# A nanobody against a Lactobacillus zinc metalloproteinase

The target was a zinc metalloproteinase from Lactobacillus, possibly just one domain of it, and the binder was a 121-residue nanobody.

Target sequence: MKTTKLMVIAGLSVSLMGLSNLSSTTASAASVKTIQKVQTKAVLQKVSTHYNSKAKSLHISGLATQGNKVVVKYGTKKLATTNINAKHEFDTKVKFTGYKTISLYAVNKANKRVTPIVKLTANRYAAPTPTVEKSHRTSKAINYDLTTAKNKGTLVFYYQGKKFYSQKVKSTKTRISFTQDQLKGKKGNFTVRYFQTSKKASPAVKAPIVKVGSVTQIFY

Starting nanobody: QVQLVESGGGLVQAGGSLRLSCTASGYTDGIHAMAWYRQAPGKERELVAAIKKDGRTKYADSVKGRFTISRDNTKNTVSLQMDSLKPEDTAVYYCNAKALTEDENLIEDFWGQGTQVTVSS

The two are predicted to dock like this:
Amino acid sequence: MKTTKLMVIAGLSVSLMGLSNLSSTTASAASVKTIQKVQTKAVLQKVSTHYNSKAKSLHISGLATQGNKVVVKYGTKKLATTNINAKHEFDTKVKFTGYKTISLYAVNKANKRVTPIVKLTANRYAAPTPTVEKSHRTSKAINYDLTTAKNKGTLVFYYQGKKFYSQKVKSTKTRISFTQDQLKGKKGNFTVRYFQTSKKASPAVKAPIVKVGSVTQIFY
Amino acid sequence: QVQLVESGGGLVQAGGSLRLSCTASGYTDGIHAMAWYRQAPGKERELVAAIKKDGRTKYADSVKGRFTISRDNTKNTVSLQMDSLKPEDTAVYYCNAKALTEDENLIEDFWGQGTQVTVSS
């Protein structure tokens, strides 16, 4: 999952390419030759994502050094095909409900793939799943110890599908407590999601409403 | 949607070693964590070791220093190396995955069928 695999941009292209706009110094014959050498490496570059929670859609943009269209897949399902413009840019918005890997690649006019596949796993477009590390219940309260990948964002507890409690995260380890009065005979479990700016909410994890006196470790 | 296939159980003398393996198939992109649990006769199922997608591990106190959990992220395989085995380690060992449900909204537990480990004196 880690960061670095998607960012192999080396040698690519940046480029420069296609951008007959000459981003840059590409107006000369030498610039044209440099662009042509970079164009021999067909890749997607600078792939960026931004999730809009209100629209429930993921905005995907980037550069494609070759090809006519970019194909966007969610798991094995094609979500979109979007044109690559004269500046080698592509930009699209897609809707989906889950957390499967999104795959991107460019195709030519014959719909043949011409670039390597860029894979965007869920951690790229969604907040990482929080962990309920421990719960402890006394006659006065239930306590949940949670871990998040970052020290910012928001944890939201739901009961039977409705928001019950929300707290901003200030540390990768957060304790959240509910008094016996707040529980009011609730049974079963809460679910918890983690939210980060510009990302899809994490999947829900269960936070069981354990019996008084119980201490449970590692259960989501 | 996620299926777990276990192997490596058996009979071993005290002080010996066994290596359990579990391979996940199906919707493996949705796996959040994998773990081994065990259940001895007359006892409740208990966590033995867990490994999260980011590589963090946790162990039951009773197995720390003797058992090692590891994960091959590319194969969605988790292994449990069990060294210095004791008769008290005798149990059915279950592979567990915490993974997305079919509707992709919730992380749930998925279980293998279990494999017997018997440690004789």

The site combined strands and loops, with charged target residues (Lys100, Glu133, Arg193) alongside aromatic and aliphatic ones (Tyr99, Pro203, Val205, Phe219, Tyr220). Every structure and binding outcome here was predicted, and none was measured. Numbering runs sequentially along each chain, not by an antibody scheme. Replacements always refer to the nanobody, and each variant was compared with its parent, the best design at that point.

## CDR3 and its CDR2 neighbours

For Glu104Gly with Asn105Asp, both in CDR3, predicted binding was much higher. Glu104 had hydrogen-bonded to target Tyr74 and Tyr99 and formed a salt bridge with Lys100. Glycine gave these up, but the binder's Glu102 and Asp103 took over the pairing with that lysine. Asp105 kept a backbone hydrogen bond to target Ala204 and now formed a salt bridge with Arg193. Better charge pairing, a more flexible loop or both may explain the gain. This variant became the parent.

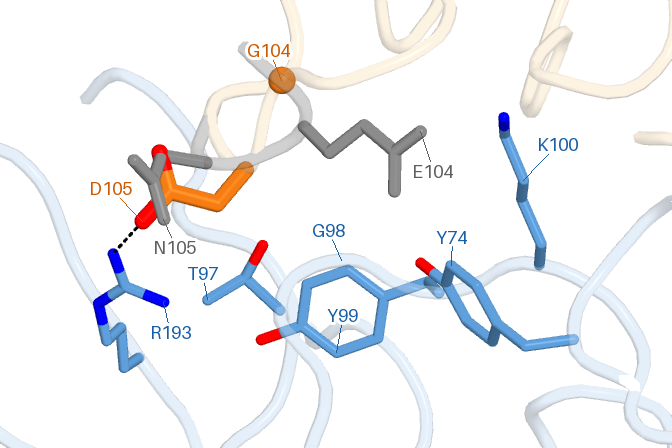
Glu104Gly and Asn105Asp near target Tyr74, Lys100 and Arg193, with old side chains gray, new ones orange and target residues blue. Only one of the repeated predictions is pictured each time, with dashes for its possible hydrogen bonds; only those that persist from model to model count as bonds in the text.

Arg56Lys with Leu100Phe sharply lowered predicted binding. In CDR2, lysine failed to keep arginine's salt bridge to target Glu133. In CDR3, phenylalanine lay against target Tyr99 and Pro203, as leucine had. The ring may have fitted less well, though the contacts did not show it.

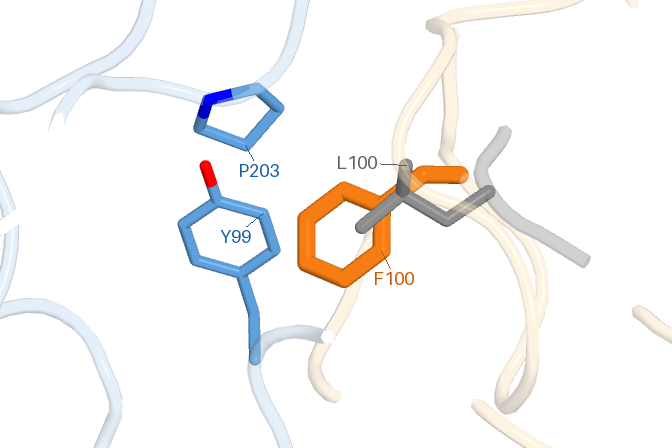
Leu100Phe beside target Tyr99 and Pro203.

The CDR3 pair Asp103Leu and Asp105Arg was computed to reduce affinity. The salt bridges from these positions to target Lys100 and Arg193 were both lost. Leu103 found no lasting partner, while Arg105 kept the backbone bond and rested on target Thr97 and Tyr99. A positive charge probably suited the neighbourhood of Arg193 poorly.

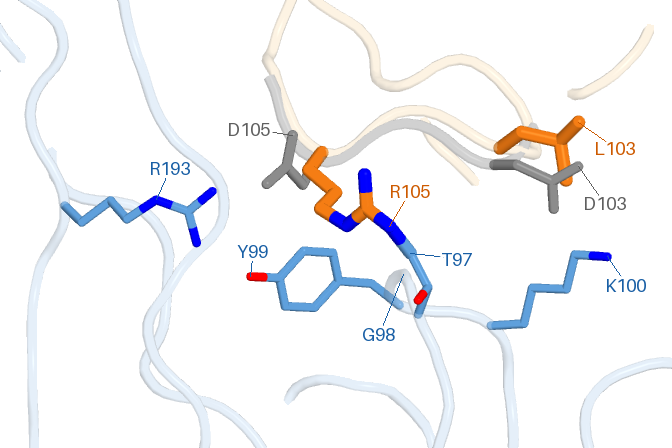
Asp103Leu and Asp105Arg with target Thr97, Tyr99, Lys100 and Arg193.

With Arg56Leu and Ile107Ser, the modelled outlook for binding was much poorer. Leucine could not pair with target Glu133. In CDR3, serine preserved a backbone bond to target Ala204 but lost isoleucine's packing against Pro203, Val205 and Tyr220, a largely nonpolar patch that a small polar side chain would cover badly.

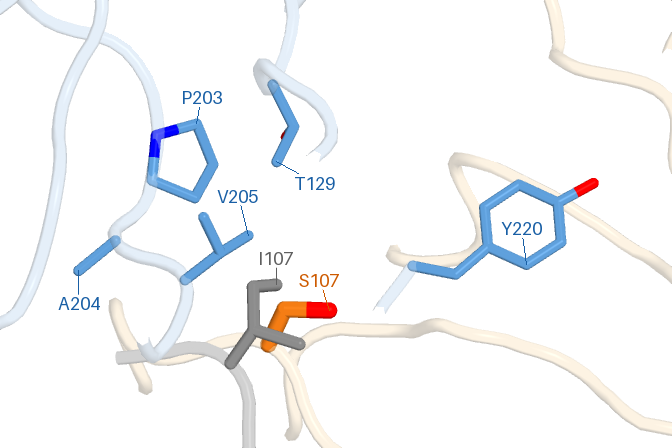
Ile107Ser among target Pro203, Ala204, Val205 and Tyr220.

The CDR2 variant carrying Arg56His and Thr57Val was predicted to associate about as readily as the parent, which was retained. It lost the salt bridge to target Glu133 and a glancing contact with Phe219. That bridge therefore seemed dispensable, which cast suspicion on Leu100Phe and Ile107Ser in the earlier large losses, although neither was tested alone.

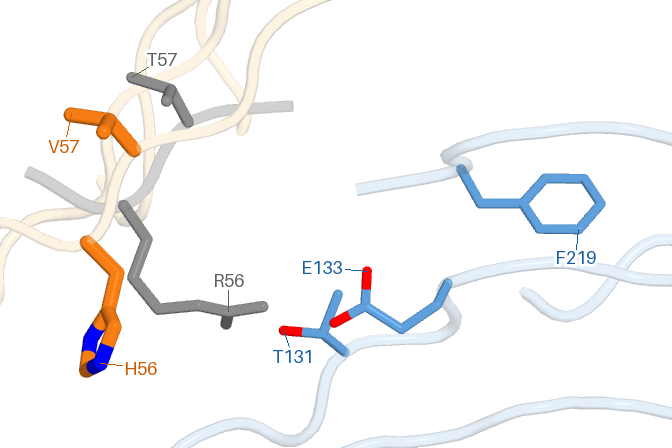
Arg56His and Thr57Val near target Thr131, Glu133 and Phe219.

For Lys98Leu with Asp103Trp, both in CDR3, computed binding was lower. Leu98 still lay against target Tyr220. Trp103 exchanged a salt bridge for packing against target Tyr74 and Lys100, and the binder's Lys58 picked up target Gln217. The added packing apparently did not make up for removing one or both charges.

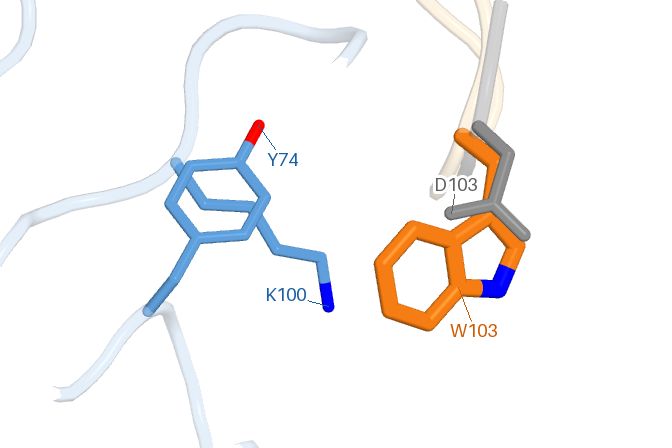
Asp103Trp beside target Tyr74 and Lys100.

In the same loop, Asp103Gly with Leu106Met kept predicted binding about steady, and the parent stayed. Methionine met target Ala204 and Lys206 much as leucine had. Glycine gave up the salt bridge to target Lys100 at little apparent cost, perhaps because the binder's Glu102 still paired with it. The earlier losses involving position 103 thus more likely arose from added bulk or from the accompanying replacements.

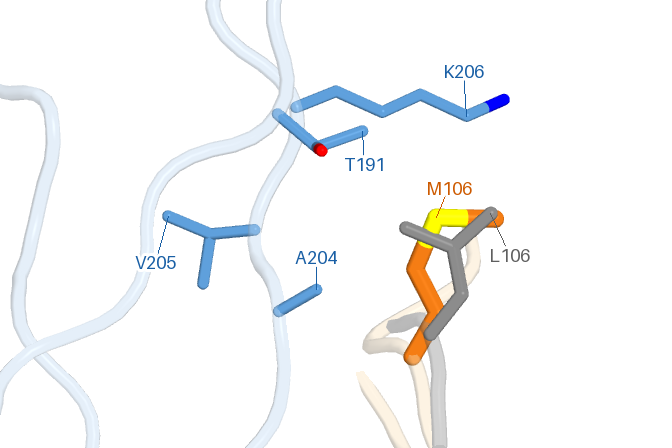
Leu106Met with target Thr191, Ala204, Val205 and Lys206.

## CDR2 and the target's C-terminal aromatics

Lys52Asn with Asp105Asn was modelled as strongly affinity-reducing. In CDR2, Lys52 had hydrogen-bonded to target Thr131 and the backbone of Tyr220 while lying along Phe219 and Tyr220; the shorter asparagine only grazed Tyr220. In CDR3, Asn105 kept its backbone bond but had no charge to offer target Arg193, and the binder's Asp103 also lost its bridge to target Lys100. Either replacement could have driven the drop.

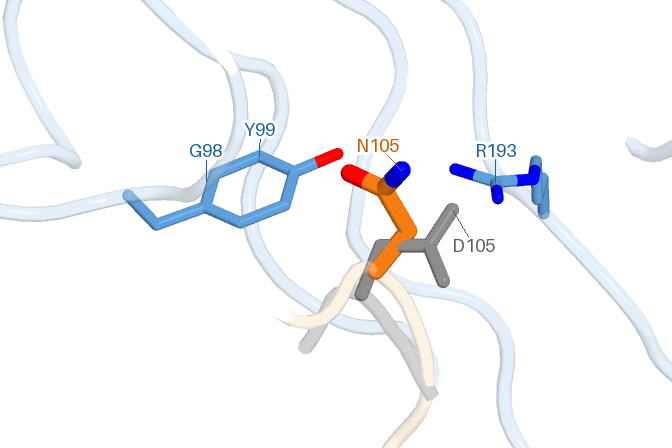
Asp105Asn near target Gly98, Tyr99 and Arg193.

With Ala50Ile and Lys58Tyr, both in CDR2, the predicted binding outlook was roughly neutral, and the parent was kept. Isoleucine sat against target Phe219, as alanine had. Tyrosine lost lysine's salt bridge to target Glu133, stayed on Phe219 and added Gln217. This region seemed to accept larger side chains without rewarding them.

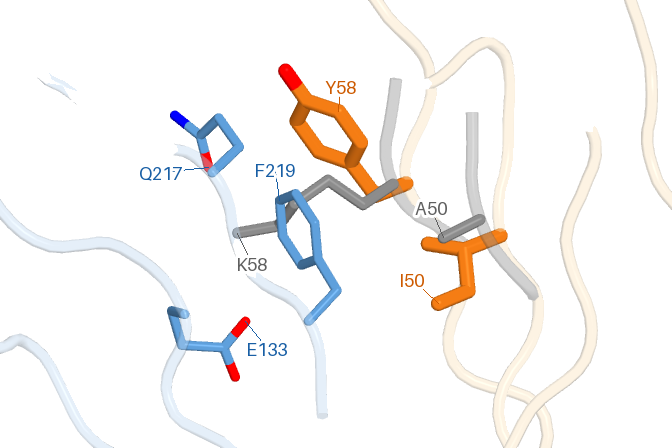
Ala50Ile and Lys58Tyr with target Glu133, Gln217 and Phe219.

The variant carrying Asp29Glu and Lys52Ile was predicted to associate more readily than the parent, and took its place. In CDR1, Asp29 had made no lasting contact, whereas glutamate, one methylene longer, lay against target Lys100 and hydrogen-bonded to the side chain and backbone of Thr101. Ile52 gave up lysine's hydrogen bonds and retained only the packing against target Tyr220. The binder's Tyr27 also settled onto target Lys100, and its framework Leu47 onto target Phe219. The longer reach at position 29 was a plausible source of the gain, but the two replacements arrived together.

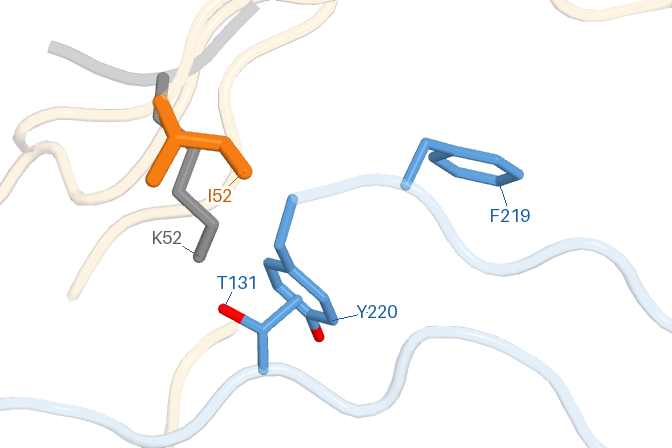
Lys52Ile beside target Thr131, Phe219 and Tyr220.

## The loops around target Lys100 and Arg193

For Glu29Asp with Gly104Glu, which restored two starting residues, predicted binding was lower than in the new parent. Aspartate lost the contacts with target Lys100 and Thr101, and the binder's Tyr27 also left that lysine. Where glycine had brushed target Gly98 and Tyr99, Glu104 found no stable partner. A salt bridge gained between the binder's Glu108 and target Lys206 evidently did not compensate.

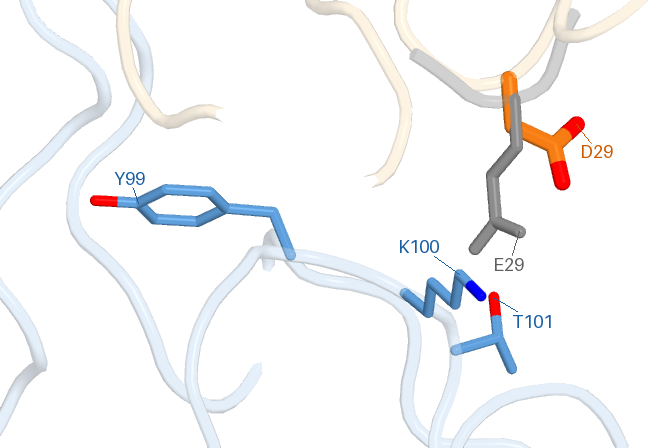
Glu29Asp near target Tyr99, Lys100 and Thr101.

In CDR1, Tyr27Thr with His32Leu greatly lowered computed binding. Threonine no longer reached target Lys100, whose long side chain makes a natural partner for an aromatic ring. Leucine kept histidine's contact with target Tyr220 but not with Thr129, and the binder's Arg56 lost a hydrogen bond to target Thr131.

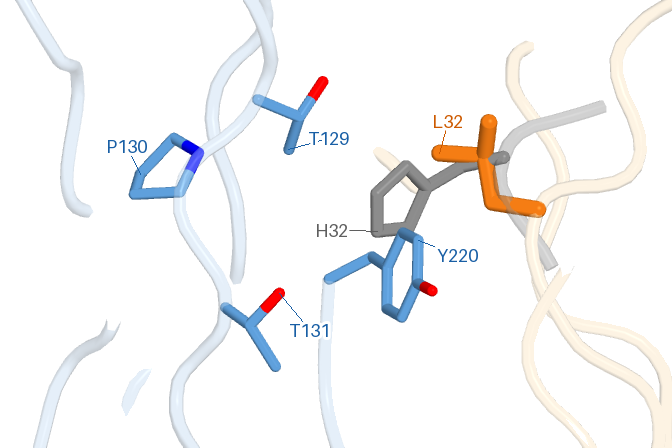
His32Leu among target Thr129, Pro130, Thr131 and Tyr220.

Tyr27Thr paired with Gly104Asn was predicted to reduce affinity steeply. Position 27 again lost target Lys100, and the binder's Glu102 no longer lay against it. Asn104 skimmed target Gly98 and Tyr99 much as glycine had. Two large losses sharing Tyr27Thr suggested that the ring mattered, although removing glycine may also have constrained CDR3.

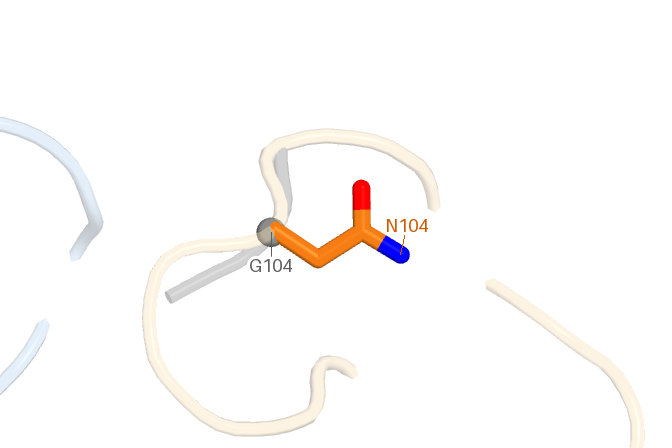
Gly104Asn, with no target residue close enough to be drawn.

With Arg56Tyr and Asp105Tyr, the modelled outlook for binding was poorer. Tyr56 only brushed target Glu133, losing arginine's salt bridge to it and the hydrogen bond to Thr131. Tyr105 kept the backbone bond to target Ala204 and added packing there, but lost the pairing with Arg193. Every variant that removed Asp105 had fared worse, consistent with a need for its charge, though each carried a second replacement.

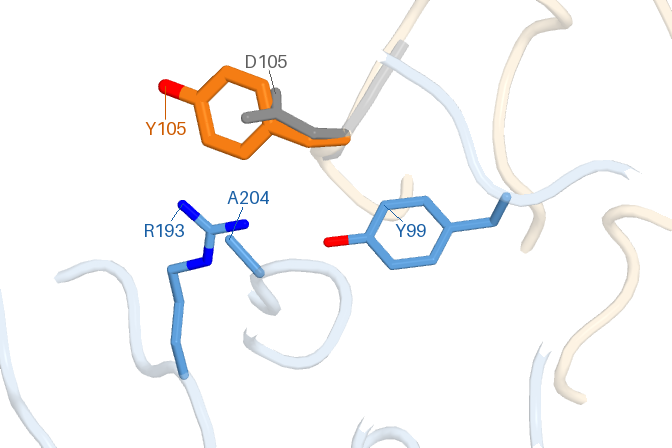
Asp105Tyr with target Tyr99, Arg193 and Ala204.

## The interface as a whole

The best design carried Asp29Glu, Lys52Ile, Glu104Gly and Asn105Asp. It was predicted to bind far better than the starting nanobody, and its interface was modelled with confidence.

Final nanobody: QVQLVESGGGLVQAGGSLRLSCTASGYTEGIHAMAWYRQAPGKERELVAAIIKDGRTKYADSVKGRFTISRDNTKNTVSLQMDSLKPEDTAVYYCNAKALTEDGDLIEDFWGQGTQVTVSS

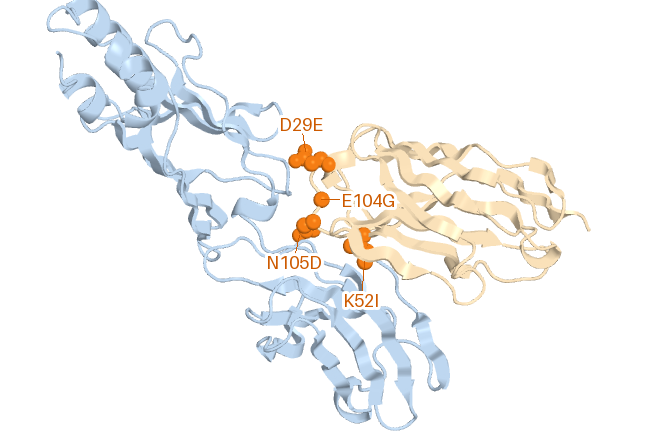
The whole final complex, with the target pale blue, the nanobody pale orange and the side chains that differ from the start as orange spheres.

The predictions favored a CDR3 fastened to target Ala204 by backbone hydrogen bonds from positions 105 and 107. Around that anchor they preferred an aspartate at 105 facing target Arg193, a glycine at 104, and branched aliphatic side chains at 100 and 107 over target Tyr99, Pro203 and Val205. Target Lys100 was best served by the binder's aromatic Tyr27, its acidic Glu102 and a glutamate at 29 long enough to reach target Thr101. The binder's His32, Ile52 and Lys98 covered target Tyr220.

Binder positions 50, 56, 57, 58, 103 and 106 each tolerated at least one replacement, and no single salt bridge to target Glu133 appeared essential. With the caution that replacements always came in pairs, the predictions argued against removing the negative charge at 105, putting small polar residues at 27, 52 or 107, shortening the side chain at 29, and adding bulk at 100, 103 or 104.